Interviewer: Which surface does this nanobody cover?

Designer: A largely hydrophobic patch where helices meet strands on the KH type-2 domain of the GTPase Era from Coxiella burnetii. All structures and binding outcomes here are a model's predictions, and none comes from an assay.

Interviewer: The target sequence is: LGQEIPYSLAVTLIEFRKEEKIIRISAVIWVEKKSQKGIVIGKGGERLKRVGTNARLDMEKWFGKRVFLQLWVKVKS

The starting nanobody, numbered sequentially rather than by antibody convention, is: EVQLVESGGGLVQPGGSLRLSCAASDYAKRALLMGWYRQAPGKGREFVAAISKGGSTVYADSVKGRFTISRDNSKNTVYLQMNSLRAEDTAVYYCAAIVLGLVLRIYWGQGTQVTVSS

Backbone model:
Amino acid sequence: LGQEIPYSLAVTLIEFRKEEKIIRISAVIWVEKKSQKGIVIGKGGERLKRVGTNARLDMEKWFGKRVFLQLWVKVKS
Amino acid sequence: EVQLVESGGGLVQPGGSLRLSCAASDYAKRALLMGWYRQAPGKGREFVAAISKGGSTVYADSVKGRFTISRDNSKNTVYLQMNSLRAEDTAVYYCAAIVLGLVLRIYWGQGTQVTVSS
Repeated sequence: LGQEIPYSLAVTLIEFRKEEKIIRISAVIWVEKKSQKGIVIGKGGERLKRVGTNARLDMEKWFGKRVFLQLWVKVKS
Repeated sequence: EVQLVESGGGLVQPGGSLRLSCAASDYAKRALLMGWYRQAPGKGREFVAAISKGGSTVYADSVKGRFTISRDNSKNTVYLQMNSLRAEDTAVYYCAAIVLGLVLRIYWGQGTQVTVSS
């Protein structure tokens, strides 16, 4: 079940702004089903933490600047 | 797939203006952010500006106040208005898009040359 989750999920930004030393980004990852939410988040939230860390590091390379990234996972209504 | 095509580059005198355009494929509507980078001769790529679907923007300090990024969602196009151009703005300018899923992906255009010279 986990290996069938698309790598290209629907994602919406909640926050995107520059502070003096850091760029703040908050985004929601939308999944279709509650079971997919559990898979994306992983046991103890471990997978979502990994996704967020990797994305933050890539964004820091992208911007050349420190990034604060928050990710949320929600099920589509 | 994401396809990005830049246009609008050229030769301009110092103090002048140019407007760059980046036409994006329909898939690029999924991008978390779109933006512009530049690469001057003998230097690495430098972040210029980024914009979200909602219109929020971030600029590099070197261009803030002179450049304006904007987008037209109906045309799936992102613009960079460059005013008060200086010799140090001479570079190849690249459109870029970030798509976030479980893995972040970055897509690049082929670039358009901007030359600021008297």

What does L104I do in CDR3?

Designer: It is predicted to weaken binding. Isoleucine keeps leucine's contacts with target Ala55 and Met59 and adds Trp62, so contacts alone don't explain the loss. Branching nearer the backbone may fit poorly. The starting design remains the parent, the best so far.

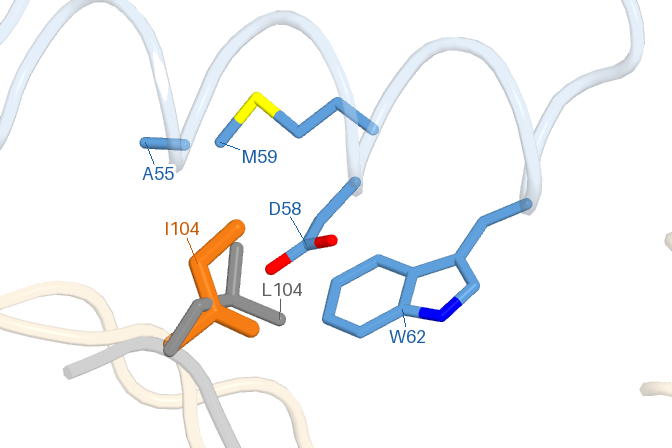
L104I beside target Ala55, Met59 and Trp62, with the old side chain gray, the new orange and the target blue. Only one of the repeated predictions is pictured each time, with dashes for its possible hydrogen bonds; the discussion ignores those that don't recur across predictions.

Interviewer: And S56M, G101D and L102Y together?

Designer: They are predicted to strengthen binding, and this candidate becomes the parent. In CDR2, serine meets only target Phe16, while methionine lies along the strand from Leu13 to Phe16. In CDR3, aspartate replaces a glancing glycine, touching target Ser8 and hydrogen bonding to the Leu9 backbone. Tyrosine keeps leucine's contacts with target Leu9 and Val40, adding Ile5 and Arg47. Broader coverage probably helps, though no single mutation can be credited.

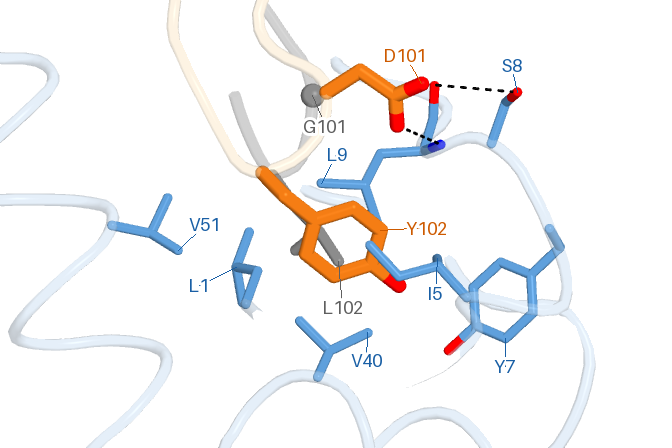
L102Y and G101D near target Ile5, Ser8, Leu9 and Val40.

Interviewer: What about L32Y with L100R?

Designer: The pair is predicted to be very damaging. The parent's Leu32 rests on target Val11 and Leu13, and its Leu100 on target Leu71. The candidate cannot be placed reliably, so a poor match of bulk or charge to these nonpolar sites is only an inference.

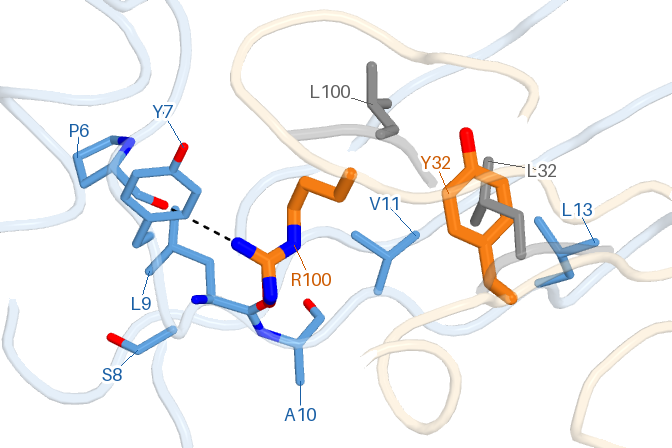
L100R and L32Y near target Leu9, Val11 and Leu13.

Interviewer: How does I98M fare?

Designer: It is predicted to be advantageous and is carried forward. Isoleucine touches target Trp62, whereas methionine also reaches Met59, plausibly because a longer, flexible chain follows that helix better. Binder Arg30 and Tyr102 also gain hydrogen bonds, to target Ser8 and the Pro6 backbone respectively.

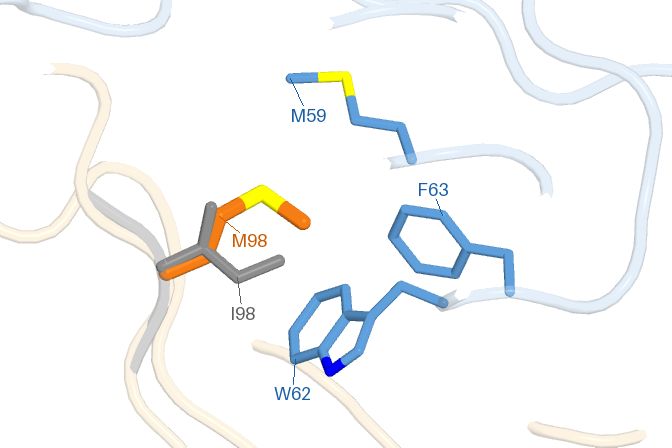
I98M beside target Met59, Trp62 and Phe63.

Interviewer: And L32E, L33V and L100F?

Designer: This is expected to be a much weaker binder. Glutamate hydrogen bonds to the target's Leu13 backbone but gives up Val11, valine loses target Phe63, and phenylalanine moves from target Leu71 to Val11 and Met59. Binder Tyr59 loses its backbone hydrogen bond to target Lys18. Adding charge and trimming a side chain may loosen CDR1's hydrophobic fit.

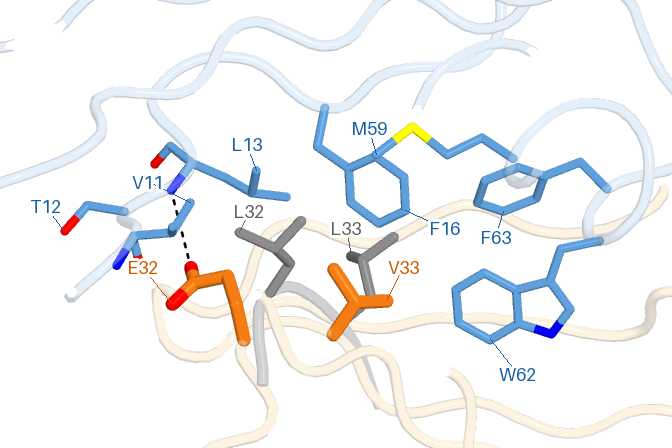
L33V and L32E near target Val11, Leu13, Phe16 and Phe63.

Interviewer: What happens with M56S and M98P?

Designer: They are predicted to weaken binding greatly, and no trustworthy pose emerges. They remove one methionine from the target's strand and another from its helix. Proline could also distort CDR3.

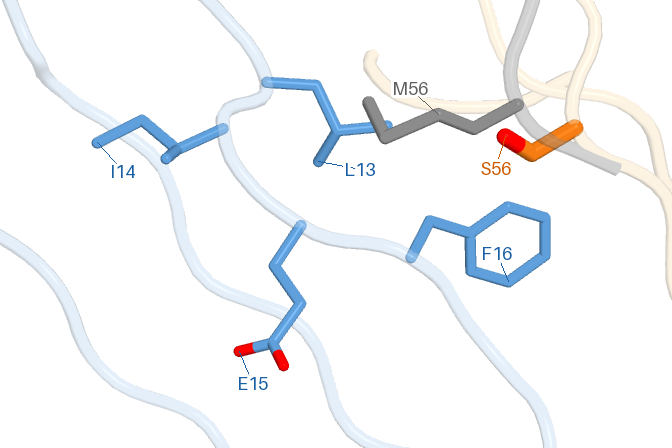
M56S beside target Leu13 through Phe16.

Interviewer: And Y59W with I106W?

Designer: That is predicted to be damaging. Position 59 bonds to target Lys18 through its backbone, with either side chain. Trp106 keeps target Trp62 and adds Asp58, but the hydrogen bonds from binder Arg30 and Tyr102 disappear, and Leu100 leaves target Leu71. The added bulk may shift the loops.

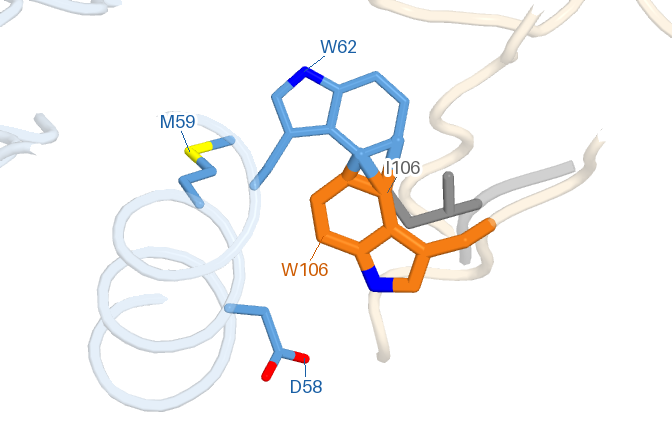
I106W beside target Asp58, Met59 and Trp62.

Interviewer: What about L32M with V99F?

Designer: This is expected to be a stronger binder and becomes the parent. Methionine keeps leucine's contacts with target Val11 and Leu13, while position 99 has no lasting contact before or after. Binder Leu100 gains target Val51, but contacts are lost too, including Met98's with target Met59. The contacts don't readily explain the gain.

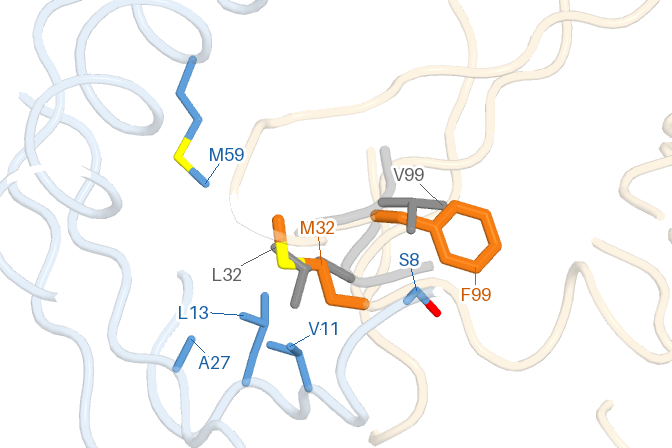
L32M and V99F with target Val11, Leu13 and Met59.

Interviewer: And M32F, Y102V and L104K?

Designer: They are predicted to weaken binding sharply. Phenylalanine adds target Met59 and Trp62, but valine trades target Leu9 and Arg47 for Tyr7, and lysine loses leucine's hold on target Asp58 and Met59. Even with that aspartate nearby, a charge seems a poor substitute for nonpolar packing.

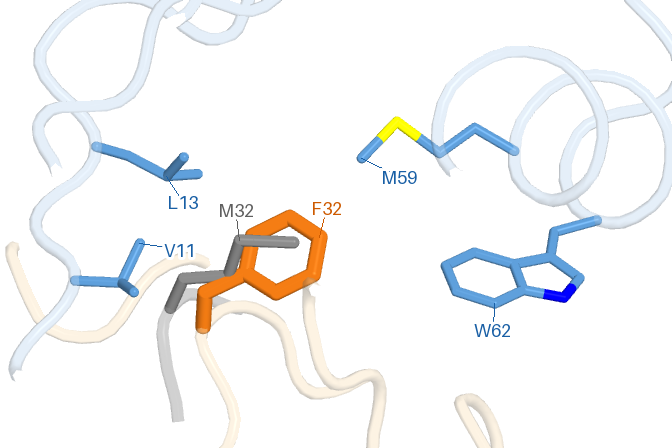
M32F among target Val11, Leu13, Met59 and Trp62.

Interviewer: How about K29Y, R30N and T57V?

Designer: They are predicted to be tolerated, without displacing the parent. Position 29 stays free of the target, asparagine loses only fleeting contacts with target Ser8 and Val11, and position 57 still grazes target Phe16.

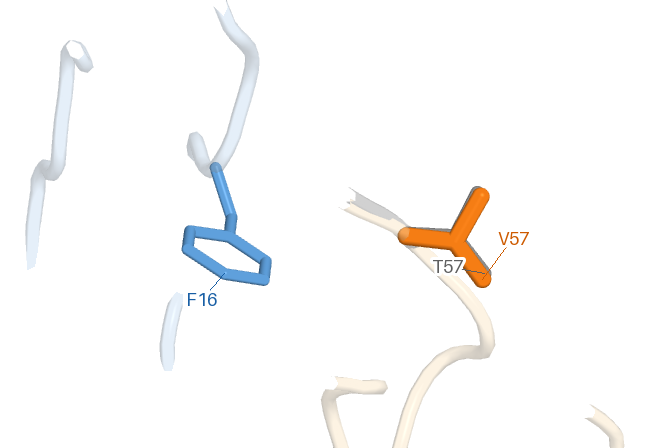
T57V near target Phe16.

Interviewer: And K29Y alone?

Designer: Binding is predicted to be about the same. Neither lysine nor tyrosine engages the target steadily from this CDR1 position.

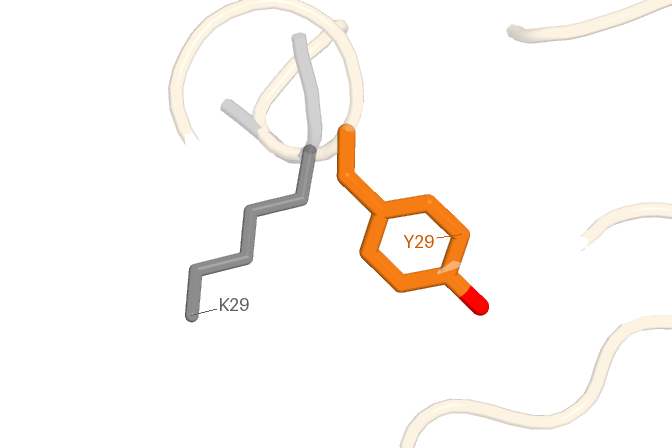
K29Y, with no target residue close enough to draw.

Interviewer: What do Y27I, L33F and Y102E do?

Designer: They are predicted to be severely damaging, leaving no dependable pose. In the parent, Tyr27 hydrogen bonds to target Ser8, Leu33 sits against target Leu13 and Phe16, and Tyr102 against target Leu9 and Arg47. Losing the hydroxyl at 27, crowding at 33 or losing the ring at 102 could each contribute.

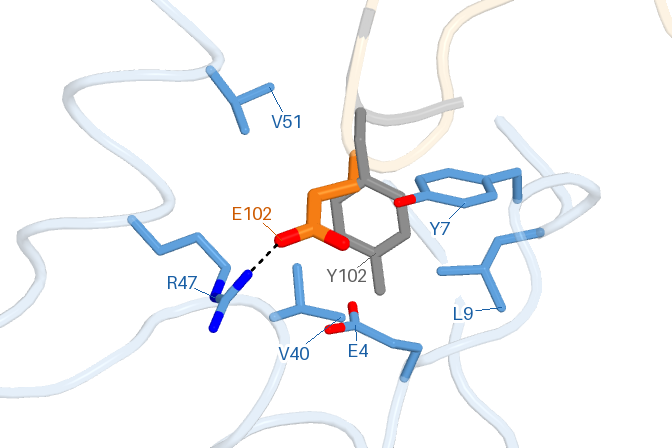
Y102E near target Leu9, Val40 and Arg47.

Interviewer: And T57V by itself?

Designer: It is predicted to be neutral. Threonine and the similarly shaped valine both just brush target Phe16, so the hydroxyl appears dispensable.

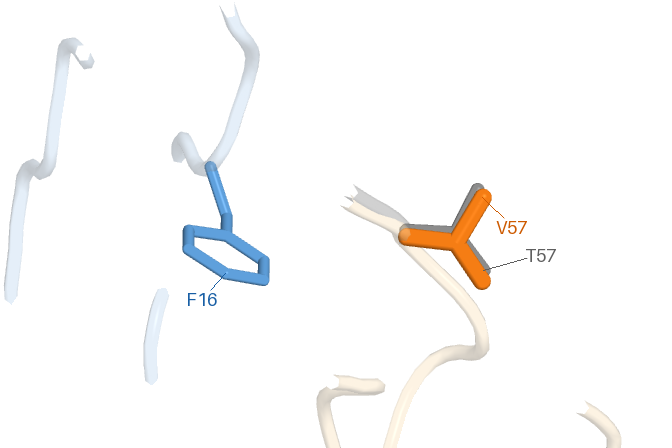
T57V beside target Phe16.

Interviewer: What about G54S?

Designer: It is predicted to be tolerated. Neither residue makes a stable target contact from this CDR2 position, and a new contact between binder Val58 and target Ile23 brings no clear benefit.

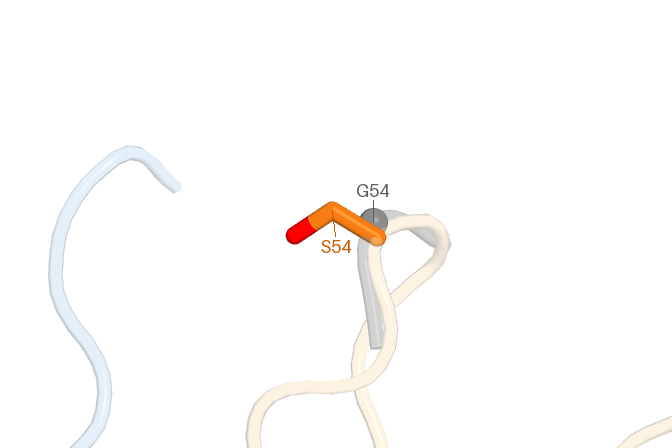
G54S, with no target residue within drawing range.

Interviewer: And G54S combined with T57V?

Designer: This is expected to be a comparable binder, so neither mutation is kept. Position 54 stays clear and 57 skims target Phe16. Binder Leu100 loses target Val51 at no apparent cost.

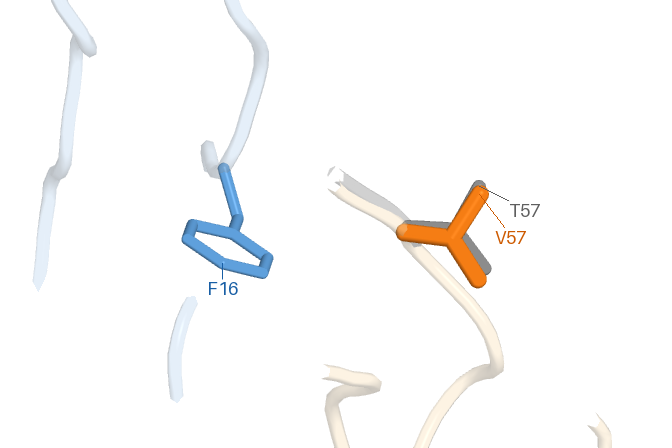
T57V next to target Phe16.

Interviewer: How do M56W and L104K fare?

Designer: They are predicted to weaken binding substantially. Tryptophan keeps only target Phe16 from methionine's stretch of strand, and lysine again leaves target Asp58 and Met59. Binder Asp101 and Tyr102 also slip from target Ser8 and Leu9. Both CDR2 and CDR3 seem to suffer.

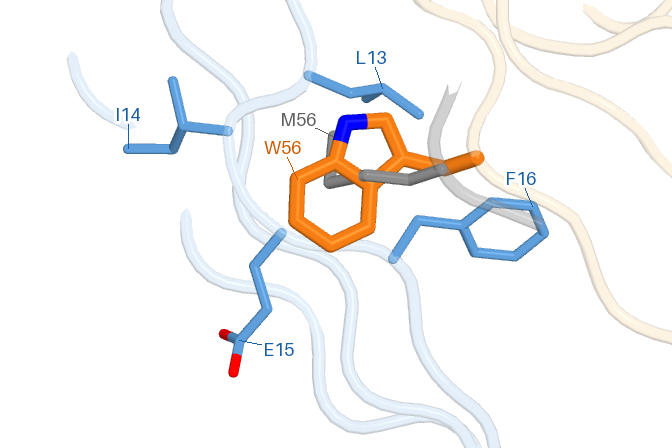
M56W beside target Leu13 through Phe16.

Interviewer: And A31S?

Designer: It is predicted to make little difference. Neither small side chain holds on to the target, and binder Leu100 again parts from target Val51.

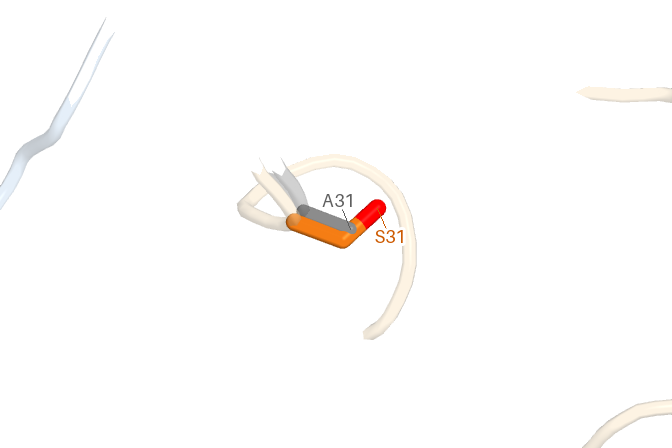
A31S, with no target residue near enough to show.

Interviewer: What about M56W, T57Y and V58I?

Designer: This is expected to be a weaker binder. Isoleucine adds target Ile23 and Phe63 to valine's Phe16, Arg17 and Lys18, and position 57 remains marginal. Tryptophan again loses target Leu13 through Glu15, suggesting that a rigid ring cannot follow the strand as methionine does.

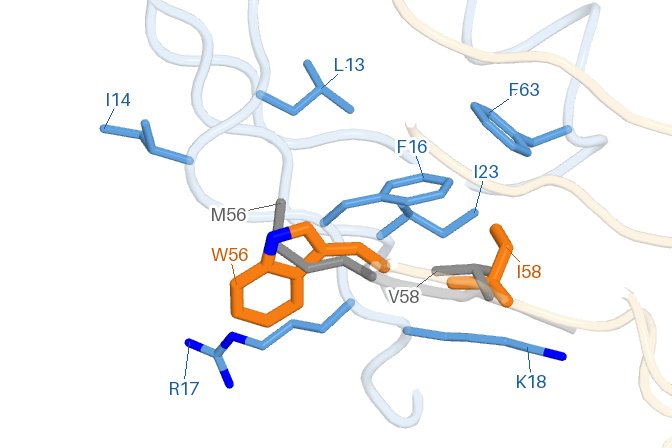
V58I and M56W near target Leu13, Phe16, Lys18, Ile23 and Phe63.

Interviewer: And A28G with T57V?

Designer: They are predicted to be tolerated, and the parent stays. Position 28 has no steady contact either way, 57 still grazes target Phe16, and binder Leu100 loses target Val51.

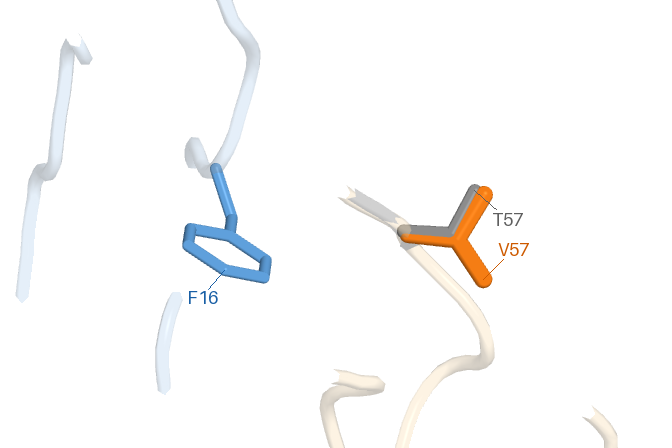
T57V alongside target Phe16.

Interviewer: Which design is best overall?

Designer: The one carrying L32M, S56M, I98M, V99F, G101D and L102Y. It is expected to be a far stronger binder than the start, with a confidently modelled interface.

Its sequence is: EVQLVESGGGLVQPGGSLRLSCAASDYAKRAMLMGWYRQAPGKGREFVAAISKGGMTVYADSVKGRFTISRDNSKNTVYLQMNSLRAEDTAVYYCAAMFLDYVLRIYWGQGTQVTVSS

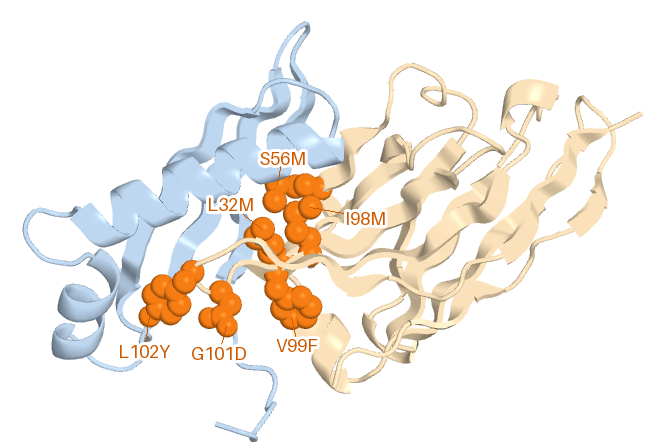
The final complex, with the target pale blue, the binder pale orange and side chains that differ from the start as orange spheres.

Interviewer: What does this target want from a binder?

Designer: The predictions favor nonpolar side chains of moderate size against the target's Val11, Leu13 and Phe16: methionine or leucine at binder position 32, leucine at 33 and methionine at 56. Along the target's helix from Asp58 to Phe63, they favor binder Met98 and Leu104, each preferred to isoleucine in a single mutation, with Ile106 alongside. Binder Asp101 and Tyr102 cover the target's Ser8 and Leu9 loop, and Leu100 meets target Leu71.

Framework Tyr37, Phe47 and Trp108 surround target Trp62 and Phe63, and binder Asp61 forms a salt bridge with target Lys18, though no candidate tests these. Binder positions 28 to 31, 54 and 57 accept the substitutions tried, without gain.

The predictions disfavor candidates with aromatic rings at 32 or 56, charges at 32, 100 or 104, proline at 98, or valine or glutamate at 102. These all come with other mutations, so individual blame is uncertain, but the pattern favors close nonpolar fit over added bulk or charge on the hydrophobic patch.